Side-chain replacements in a nanobody against a DUF721 protein

The target is a bacterial DUF721 domain-containing protein.

Target sequence: MRKFSDQPTPLGDVLRTMANRVKKVDLNIMEEIQALWPSLVEVAVAQSCHPEFVKKQVLIISVPSGAFAQQINLEQESILEGLSVLGDRAPRSLKTTQKP

Starting nanobody, numbered sequentially along the chain: QVQLQESGGGLVQAGGSLRLSCAASGTTFPINVMGWYRQAPGKEREFVATIIRDGTAIYADSVKGRFTISRDNAKNTVYLQMNSLKPEDTAVYYCAVIVKLRSPFRSVALYWGQGTQVTVSS

Modelled complex:
Amino acid sequence: MRKFSDQPTPLGDVLRTMANRVKKVDLNIMEEIQALWPSLVEVAVAQSCHPEFVKKQVLIISVPSGAFAQQINLEQESILEGLSVLGDRAPRSLKTTQKP
Amino acid sequence: QVQLQESGGGLVQAGGSLRLSCAASGTTFPINVMGWYRQAPGKEREFVATIIRDGTAIYADSVKGRFTISRDNAKNTVYLQMNSLKPEDTAVYYCAVIVKLRSPFRSVALYWGQGTQVTVSS
């Protein structure tokens, strides 16, 4: 997939393969975040707001309203502290996206 | 105020086993998440394992298959069974817990133990 030129070198192939393995490990982080989520927030937030994905160390959380977005923002430090138990793979910041 | 009491560290030969314990006291709130971290000399603190109240466990890749985390919710105690120990596992091991609060502005608080030394000789 990522080979787009006529420069196939053994080192280039190895580095690309290692990069793909890192991306696969990063994708598994969402399962761990989602398992922790109900333990990090109040039940109403857990039921209505959903961690969707991590991009560039930012956790994107879908929310049903501006009020829930405001609650997430208020608790941002607390949520990130809780997620830090996942170590270096933990997201460094949060962002909300509203779902109509 | 939550207090954490770690125990079970020590000196062991490579290939051996140790079992760490960490008892949490000083709260009537549920302990949602309990876990272990470690820090070797000259290195950054790293994640080892965490366990949720329902028993769901998450492990660092470096310890999968060798370490087992478990918890006793009645005693507010988390355990780390460490098998097939390697010299690379030598570190101070820290217990950490997340306690759920009854606050409209802060849902959780994170507490750390003082650490217990694990030394694995070759």

Every structure and every change in binding described here comes from computation, and none has been measured.

What does S107->P do in the nanobody's CDR3? It is predicted to impair binding. S107 hydrogen-bonds to E75, on a target helix, through both its side chain and its backbone, and with proline no reliable binding pose emerges. Proline has neither a hydroxyl nor a backbone NH, and its ring restricts the loop's shape, any of which could account for the loss.

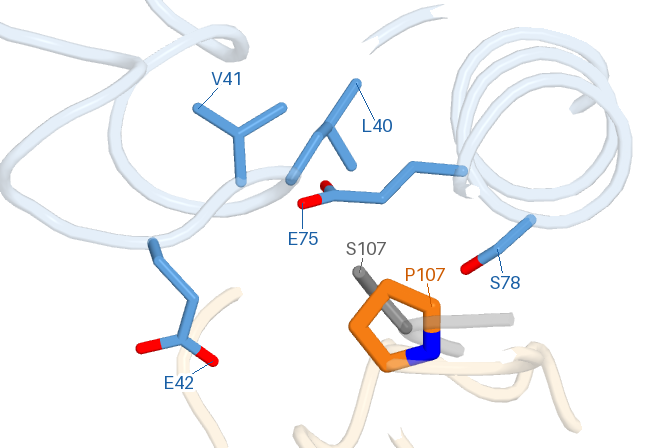
S107->P is shown near target E75 and S78, with the old side chain in gray, the new one in orange and the target's residues in blue. Throughout, dashed lines are the polar contacts of just the one model drawn; the description keeps to bonds found in a majority of the models.

How does A57->T, in CDR2, compare with the parent sequence? It ranks about the same, so alanine stays. Neither residue makes lasting contact with the target. Elsewhere, binder L110 gains packing on target V85, while binder N32 loses its hydrogen bond to the backbone of target S39 and binder I58 leaves target L86. These shifts seem either to cancel or to matter little.

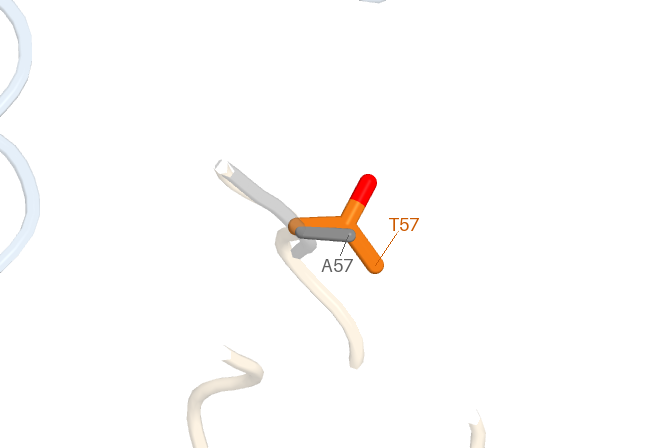
A57->T is shown with the old binder laid onto the new pose and no target residue close enough to draw.

What happens with K100->M in CDR3? Computed binding goes down sharply. The lysine hydrogen-bonds to the backbone of V41 in a target loop, whereas the methionine variant cannot be placed on the target with confidence. Methionine has a similar reach but no amino group to offer a backbone carbonyl, which suggests that the charged, hydrogen-donating tip is what counts.

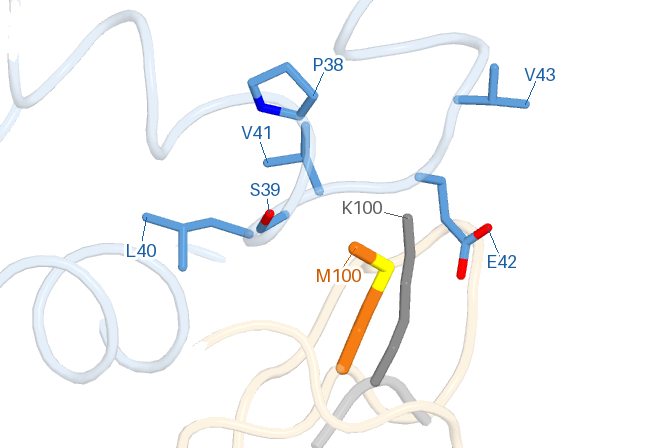
K100->M is laid onto the parent's pose beside target P38, S39, L40 and V41.

And N32->E, in CDR1? This variant is predicted to bind much more tightly, and it becomes the parent sequence. The asparagine packs on target S39 and hydrogen-bonds to its backbone. The glutamate keeps the packing but bonds to the serine's side chain instead. A carboxylate is a good acceptor for a hydroxyl, and the extra length may improve the geometry, though this one exchange may not explain so large a gain.

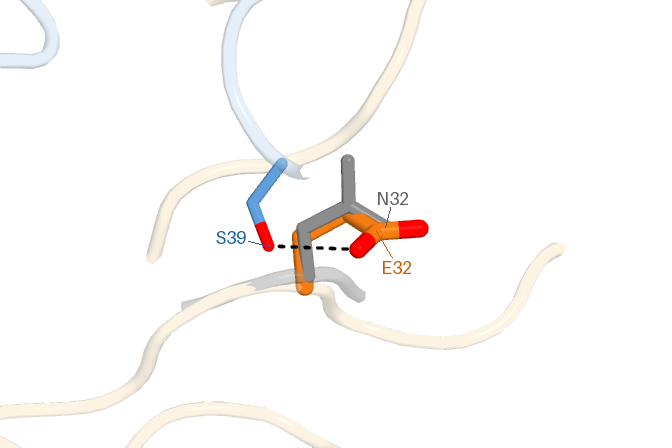
N32->E is shown beside target S39.

What does S107->P do now that the binder carries E32? It ranks far lower than the new parent. Here the serine's side chain bonds to target E75 and its backbone to target S78 as well as E75. Proline again leaves the pose uncertain, so the gain in CDR1 apparently cannot make up for disturbing this part of CDR3.

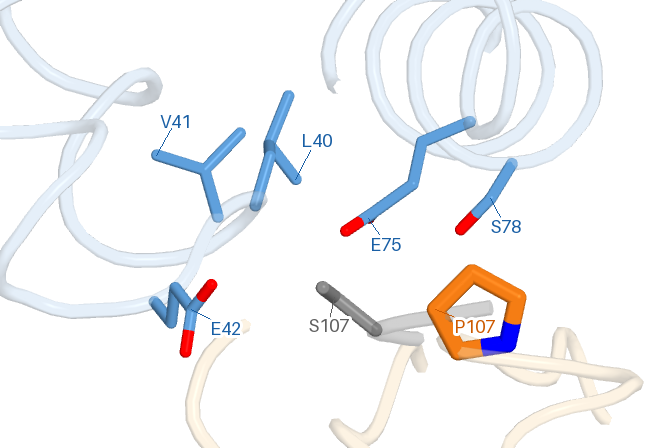
S107->P is laid onto the E32 parent's pose near target E75 and S78.

What about the next residue along, with V108->A? Computed binding goes down. The valine packs on target L40 and makes a backbone hydrogen bond to target S78. Alanine still reaches L40, but the backbone bonds to S78 from both this position and binder S107 disappear, and new packing of binder L110 on target V85 does not compensate. Valine's branched side chain probably helps hold the loop where its backbone can meet the helix.

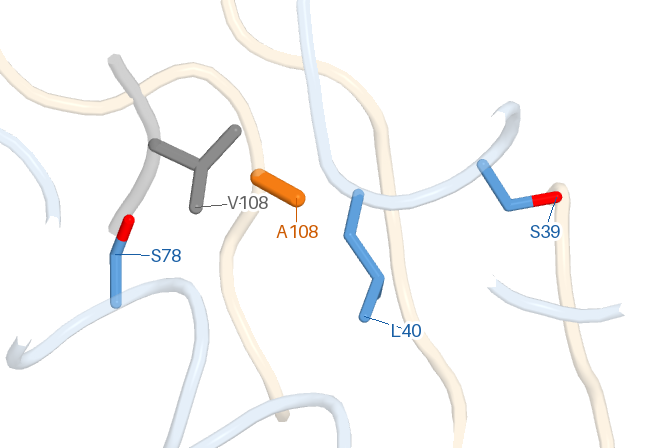
V108->A is shown with target S39, L40 and S78.

How does V108->N fare at the same position? It is predicted to impair binding severely. The asparagine retains the backbone bond to target S78 and adds hydrogen bonds to that serine's side chain and to the backbones of target L40 and S78. However, the nonpolar packing on L40 is gone and the pose shifts. Taken with alanine, this suggests that a nonpolar group of about valine's size is worth more here than extra hydrogen bonds.

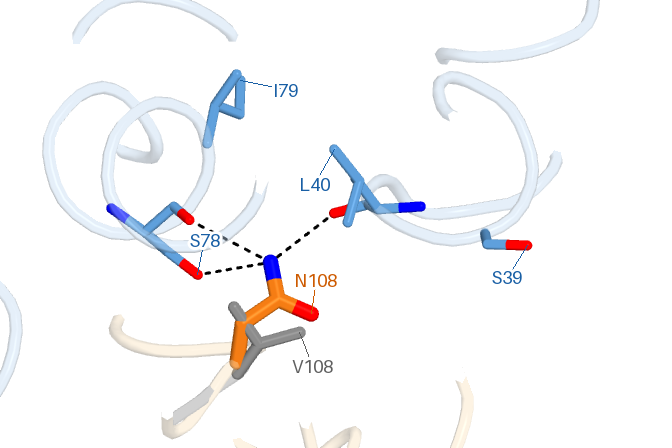
V108->N is shown with target L40 and S78, the old binder laid onto the new pose.

What follows from P104->D, also in CDR3? The variant is predicted to bind far more weakly. The proline only grazes target Q71, L74 and E75, yet with aspartate there is no dependable pose. Such light contact does not explain the loss. Proline may be setting the shape of the loop, and a negative charge may be unwelcome so near target E75.

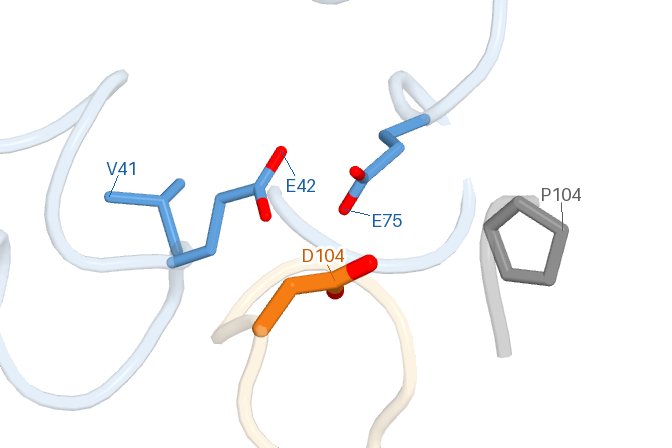
P104->D is laid onto the parent's pose near target V41, E42 and E75.

What is the effect of I98->L, near the start of CDR3? It is predicted to improve binding and is carried forward alongside E32. Isoleucine packs on target L40, G82 and V85, and leucine on G82 alone. In exchange, binder V33 gains packing on target V85 and binder L110 gains a backbone hydrogen bond to target E81. Glycine leaves room on a helix surface, and moving the side chain's branch one carbon outward may fit that space in a way that lets the neighbors settle closer.

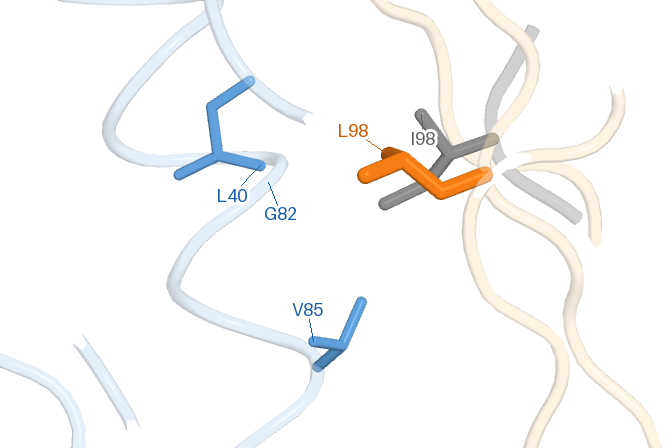
I98->L is shown with target L40, G82 and V85.

Where does T56->I, in CDR2, rank? It comes out level with the parent sequence and is not kept. Threonine merely brushes target L27 and A35, while isoleucine packs on A35, and binder K100 picks up packing on target S39. The added nonpolar contact, apparently at the margin of the interface, brings no predicted benefit.

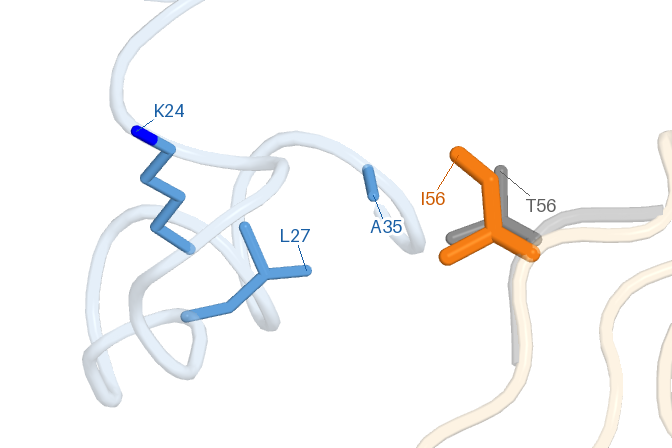
T56->I is shown with target K24, L27 and A35.

What does L98->E do? Computed binding falls steeply. Leucine rests on target G82, and the glutamate variant has no trustworthy pose. A carboxylate here would probably have to shed water among the nonpolar target residues L40 and V85, with the like-charged target E81 nearby. Isoleucine and leucine both avoid that cost.

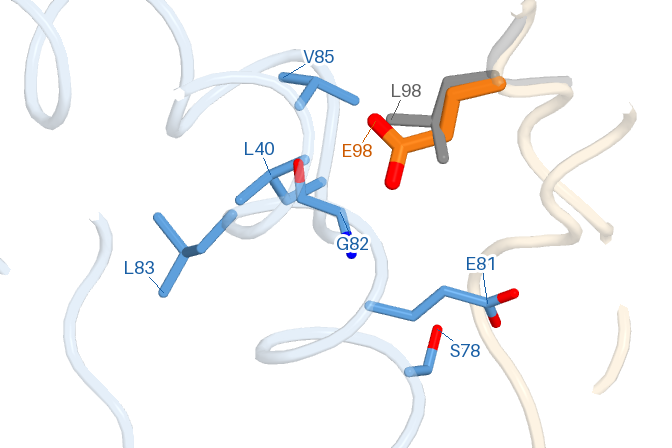
L98->E is laid onto the parent's pose among target L40, E81, G82 and V85.

How does S107->I compare? It ranks far lower. In the current parent, the serine bonds to target E75 by its side chain and to target S78 by its backbone, and with isoleucine the pose becomes unreliable. Unlike proline, isoleucine keeps the backbone NH, so that group alone is evidently not enough. Both replacements remove the hydroxyl and add nonpolar bulk, which points to a need for a small polar residue.

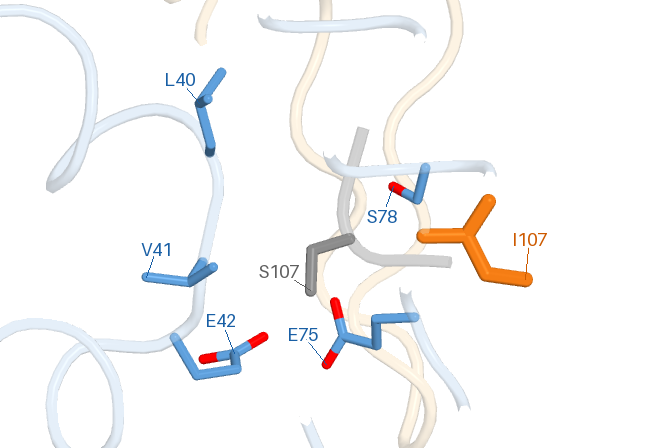
S107->I is laid onto the parent's pose near target E75 and S78.

And its CDR3 neighbor, with R106->N? This is predicted to impair binding greatly. The arginine forms salt bridges with target E77 and E81 and packs on target S78, while the asparagine variant finds no convincing placement. The two glutamates lie about a helical turn apart, where a long, positive side chain can reach both. Asparagine, short and neutral, presumably cannot do that job.

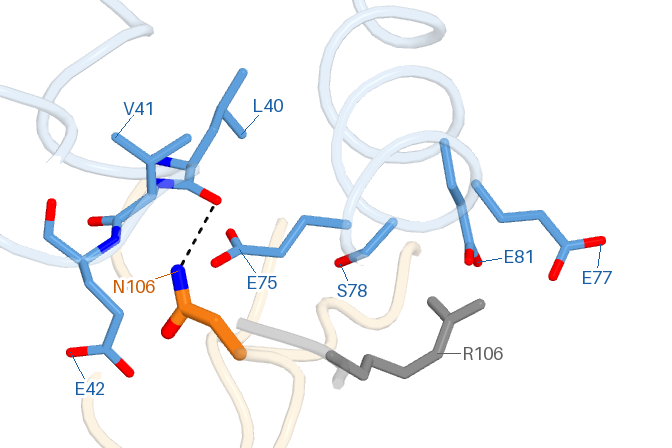
R106->N is shown with target E77, S78 and E81.

What comes of I58->R in CDR2? The variant is predicted to bind more weakly. Isoleucine packs on the target's own E32 and on target L86. Arginine keeps only the packing on that glutamate and forms no salt bridge with it. Binder I52 also loses target A35 and L36, and binder K64 loses its salt bridge to target D26, although binder K100 gains packing on target S39. The long, charged side chain seems to unseat CDR2 from a largely nonpolar patch.

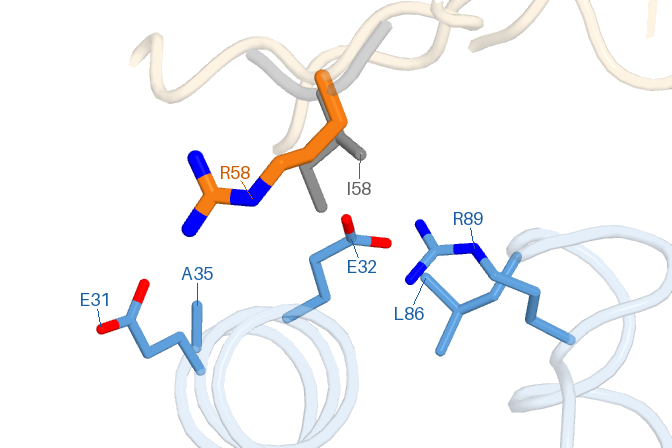
I58->R is shown with target E32, A35, L86 and R89.

What happens with L110->N, toward the end of CDR3? Computed binding goes down. Leucine packs on target E81 and bonds to it through the binder's backbone. Asparagine keeps both contacts and adds hydrogen bonds to the backbone of E81 and to target S84, so the contacts alone do not explain the decline. The new bonds may simply fail to repay the cost of taking an amide out of water.

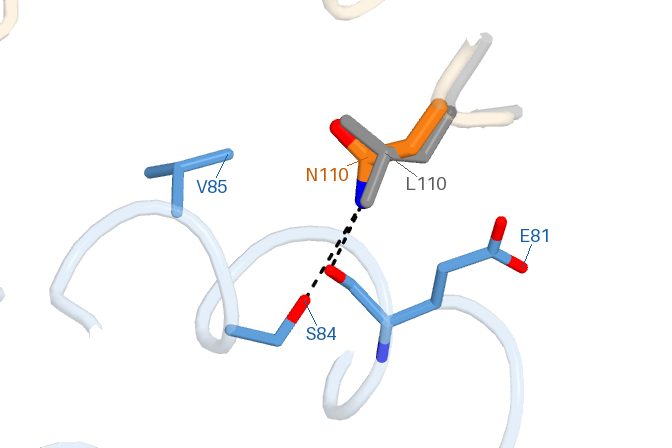
L110->N is shown with target E81, S84 and V85.

What does the binder replacement E32->R do in CDR1? It ranks far below the parent sequence. The glutamate packs on target S39 and hydrogen-bonds to it, and with arginine the pose is left in doubt. Asparagine and glutamate can both accept a hydrogen bond, whereas arginine's side chain is a donor, as well as bulkier and positive. The position appears to favor an acceptor of moderate size.

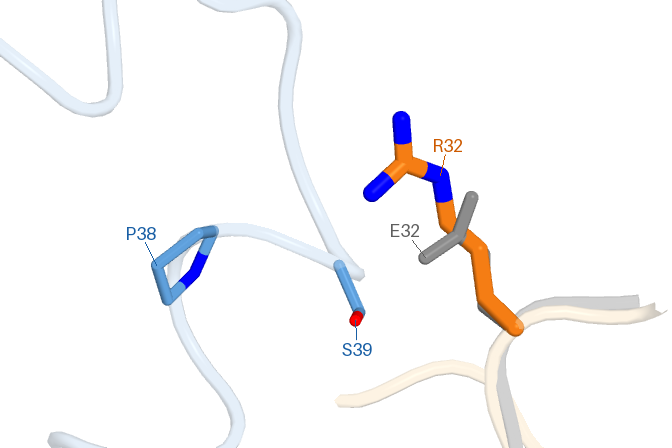
Binder E32->R is laid onto the parent's pose beside target P38 and S39.

How does G55->E, in CDR2, turn out? Computed binding is essentially unchanged, and glycine stays. Neither residue holds a contact with the target, and the only difference elsewhere is packing of binder K100 on target S39. The new charge probably remains in water, where it has little influence.

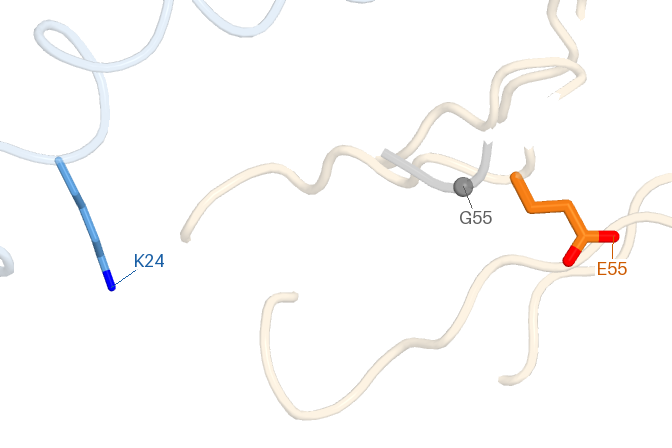
G55->E is shown with target K24.

What about V33->T in CDR1? It is predicted to bind much more weakly. Valine packs on target V85, but threonine only skims target L36 and V85, and the pose moves. The two side chains have nearly the same shape, with a hydroxyl in place of a methyl, so polarity against this nonpolar surface is the likely cause.

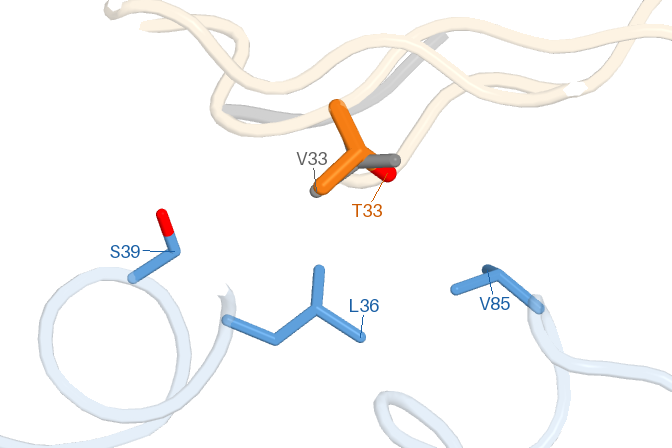
V33->T is shown with target L36, S39 and V85.

What does T50->P do at the start of CDR2? It ranks about the same and is not adopted. Threonine lies lightly against target V85 and L86, and proline just as lightly against V85 alone. Neither seems to contribute much to the interface, though an unchanged rank says little about how well the nanobody would fold with a proline there.

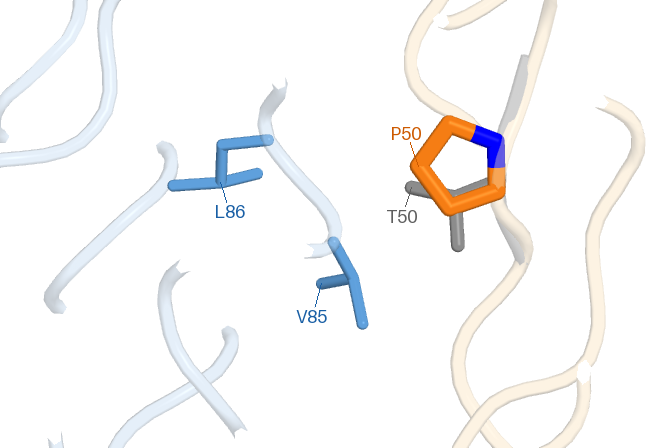
T50->P is shown with target V85 and L86.

The best design overall is the starting nanobody with N32->E + I98->L. It is predicted to bind far more tightly than the start, and its interface is modelled with confidence.

Final sequence: QVQLQESGGGLVQAGGSLRLSCAASGTTFPIEVMGWYRQAPGKEREFVATIIRDGTAIYADSVKGRFTISRDNAKNTVYLQMNSLKPEDTAVYYCAVLVKLRSPFRSVALYWGQGTQVTVSS

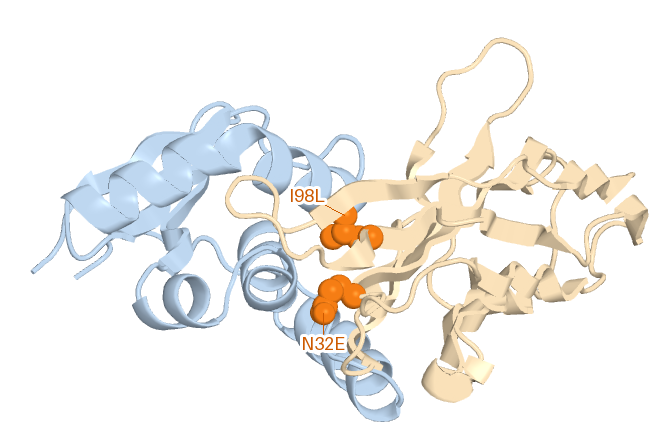
The whole final complex is shown with the target in pale blue, the binder in pale orange and the side chains that differ from the start as orange spheres.

So what does this target want from a binder? The predictions favor a CDR3 shaped to the acidic helix face that carries target E75, E77 and E81. On the binder, that means a long positive side chain at 106 for the salt bridges, a small hydroxyl-bearing one at 107, and proline at 104, whose backbone bonds to target Q71 in the final model. Around target P38 to V41, they favor lysine at binder 100 to donate hydrogen bonds to the backbone, and glutamate at binder 32 to accept one from S39.

The predictions also favor nonpolar binder side chains at several places: valine at 33 on target V85, isoleucine at 58 on target L86, leucine at 98 over target G82, valine at 108 on target L40, and leucine at 110 along target E81. Binder Y37, F47, I52, K64 and F105 also contact the target, but were never varied. Binder positions 50, 55, 56 and 57 each tolerate the one replacement tried, without gain.

The predictions argue against polar or charged groups at those nonpolar positions, even when they add hydrogen bonds, and against shrinking binder V108. They also disfavor removing the positive charge at binder 100 or 106, or placing aspartate at 104, proline or isoleucine at 107, or arginine at 32.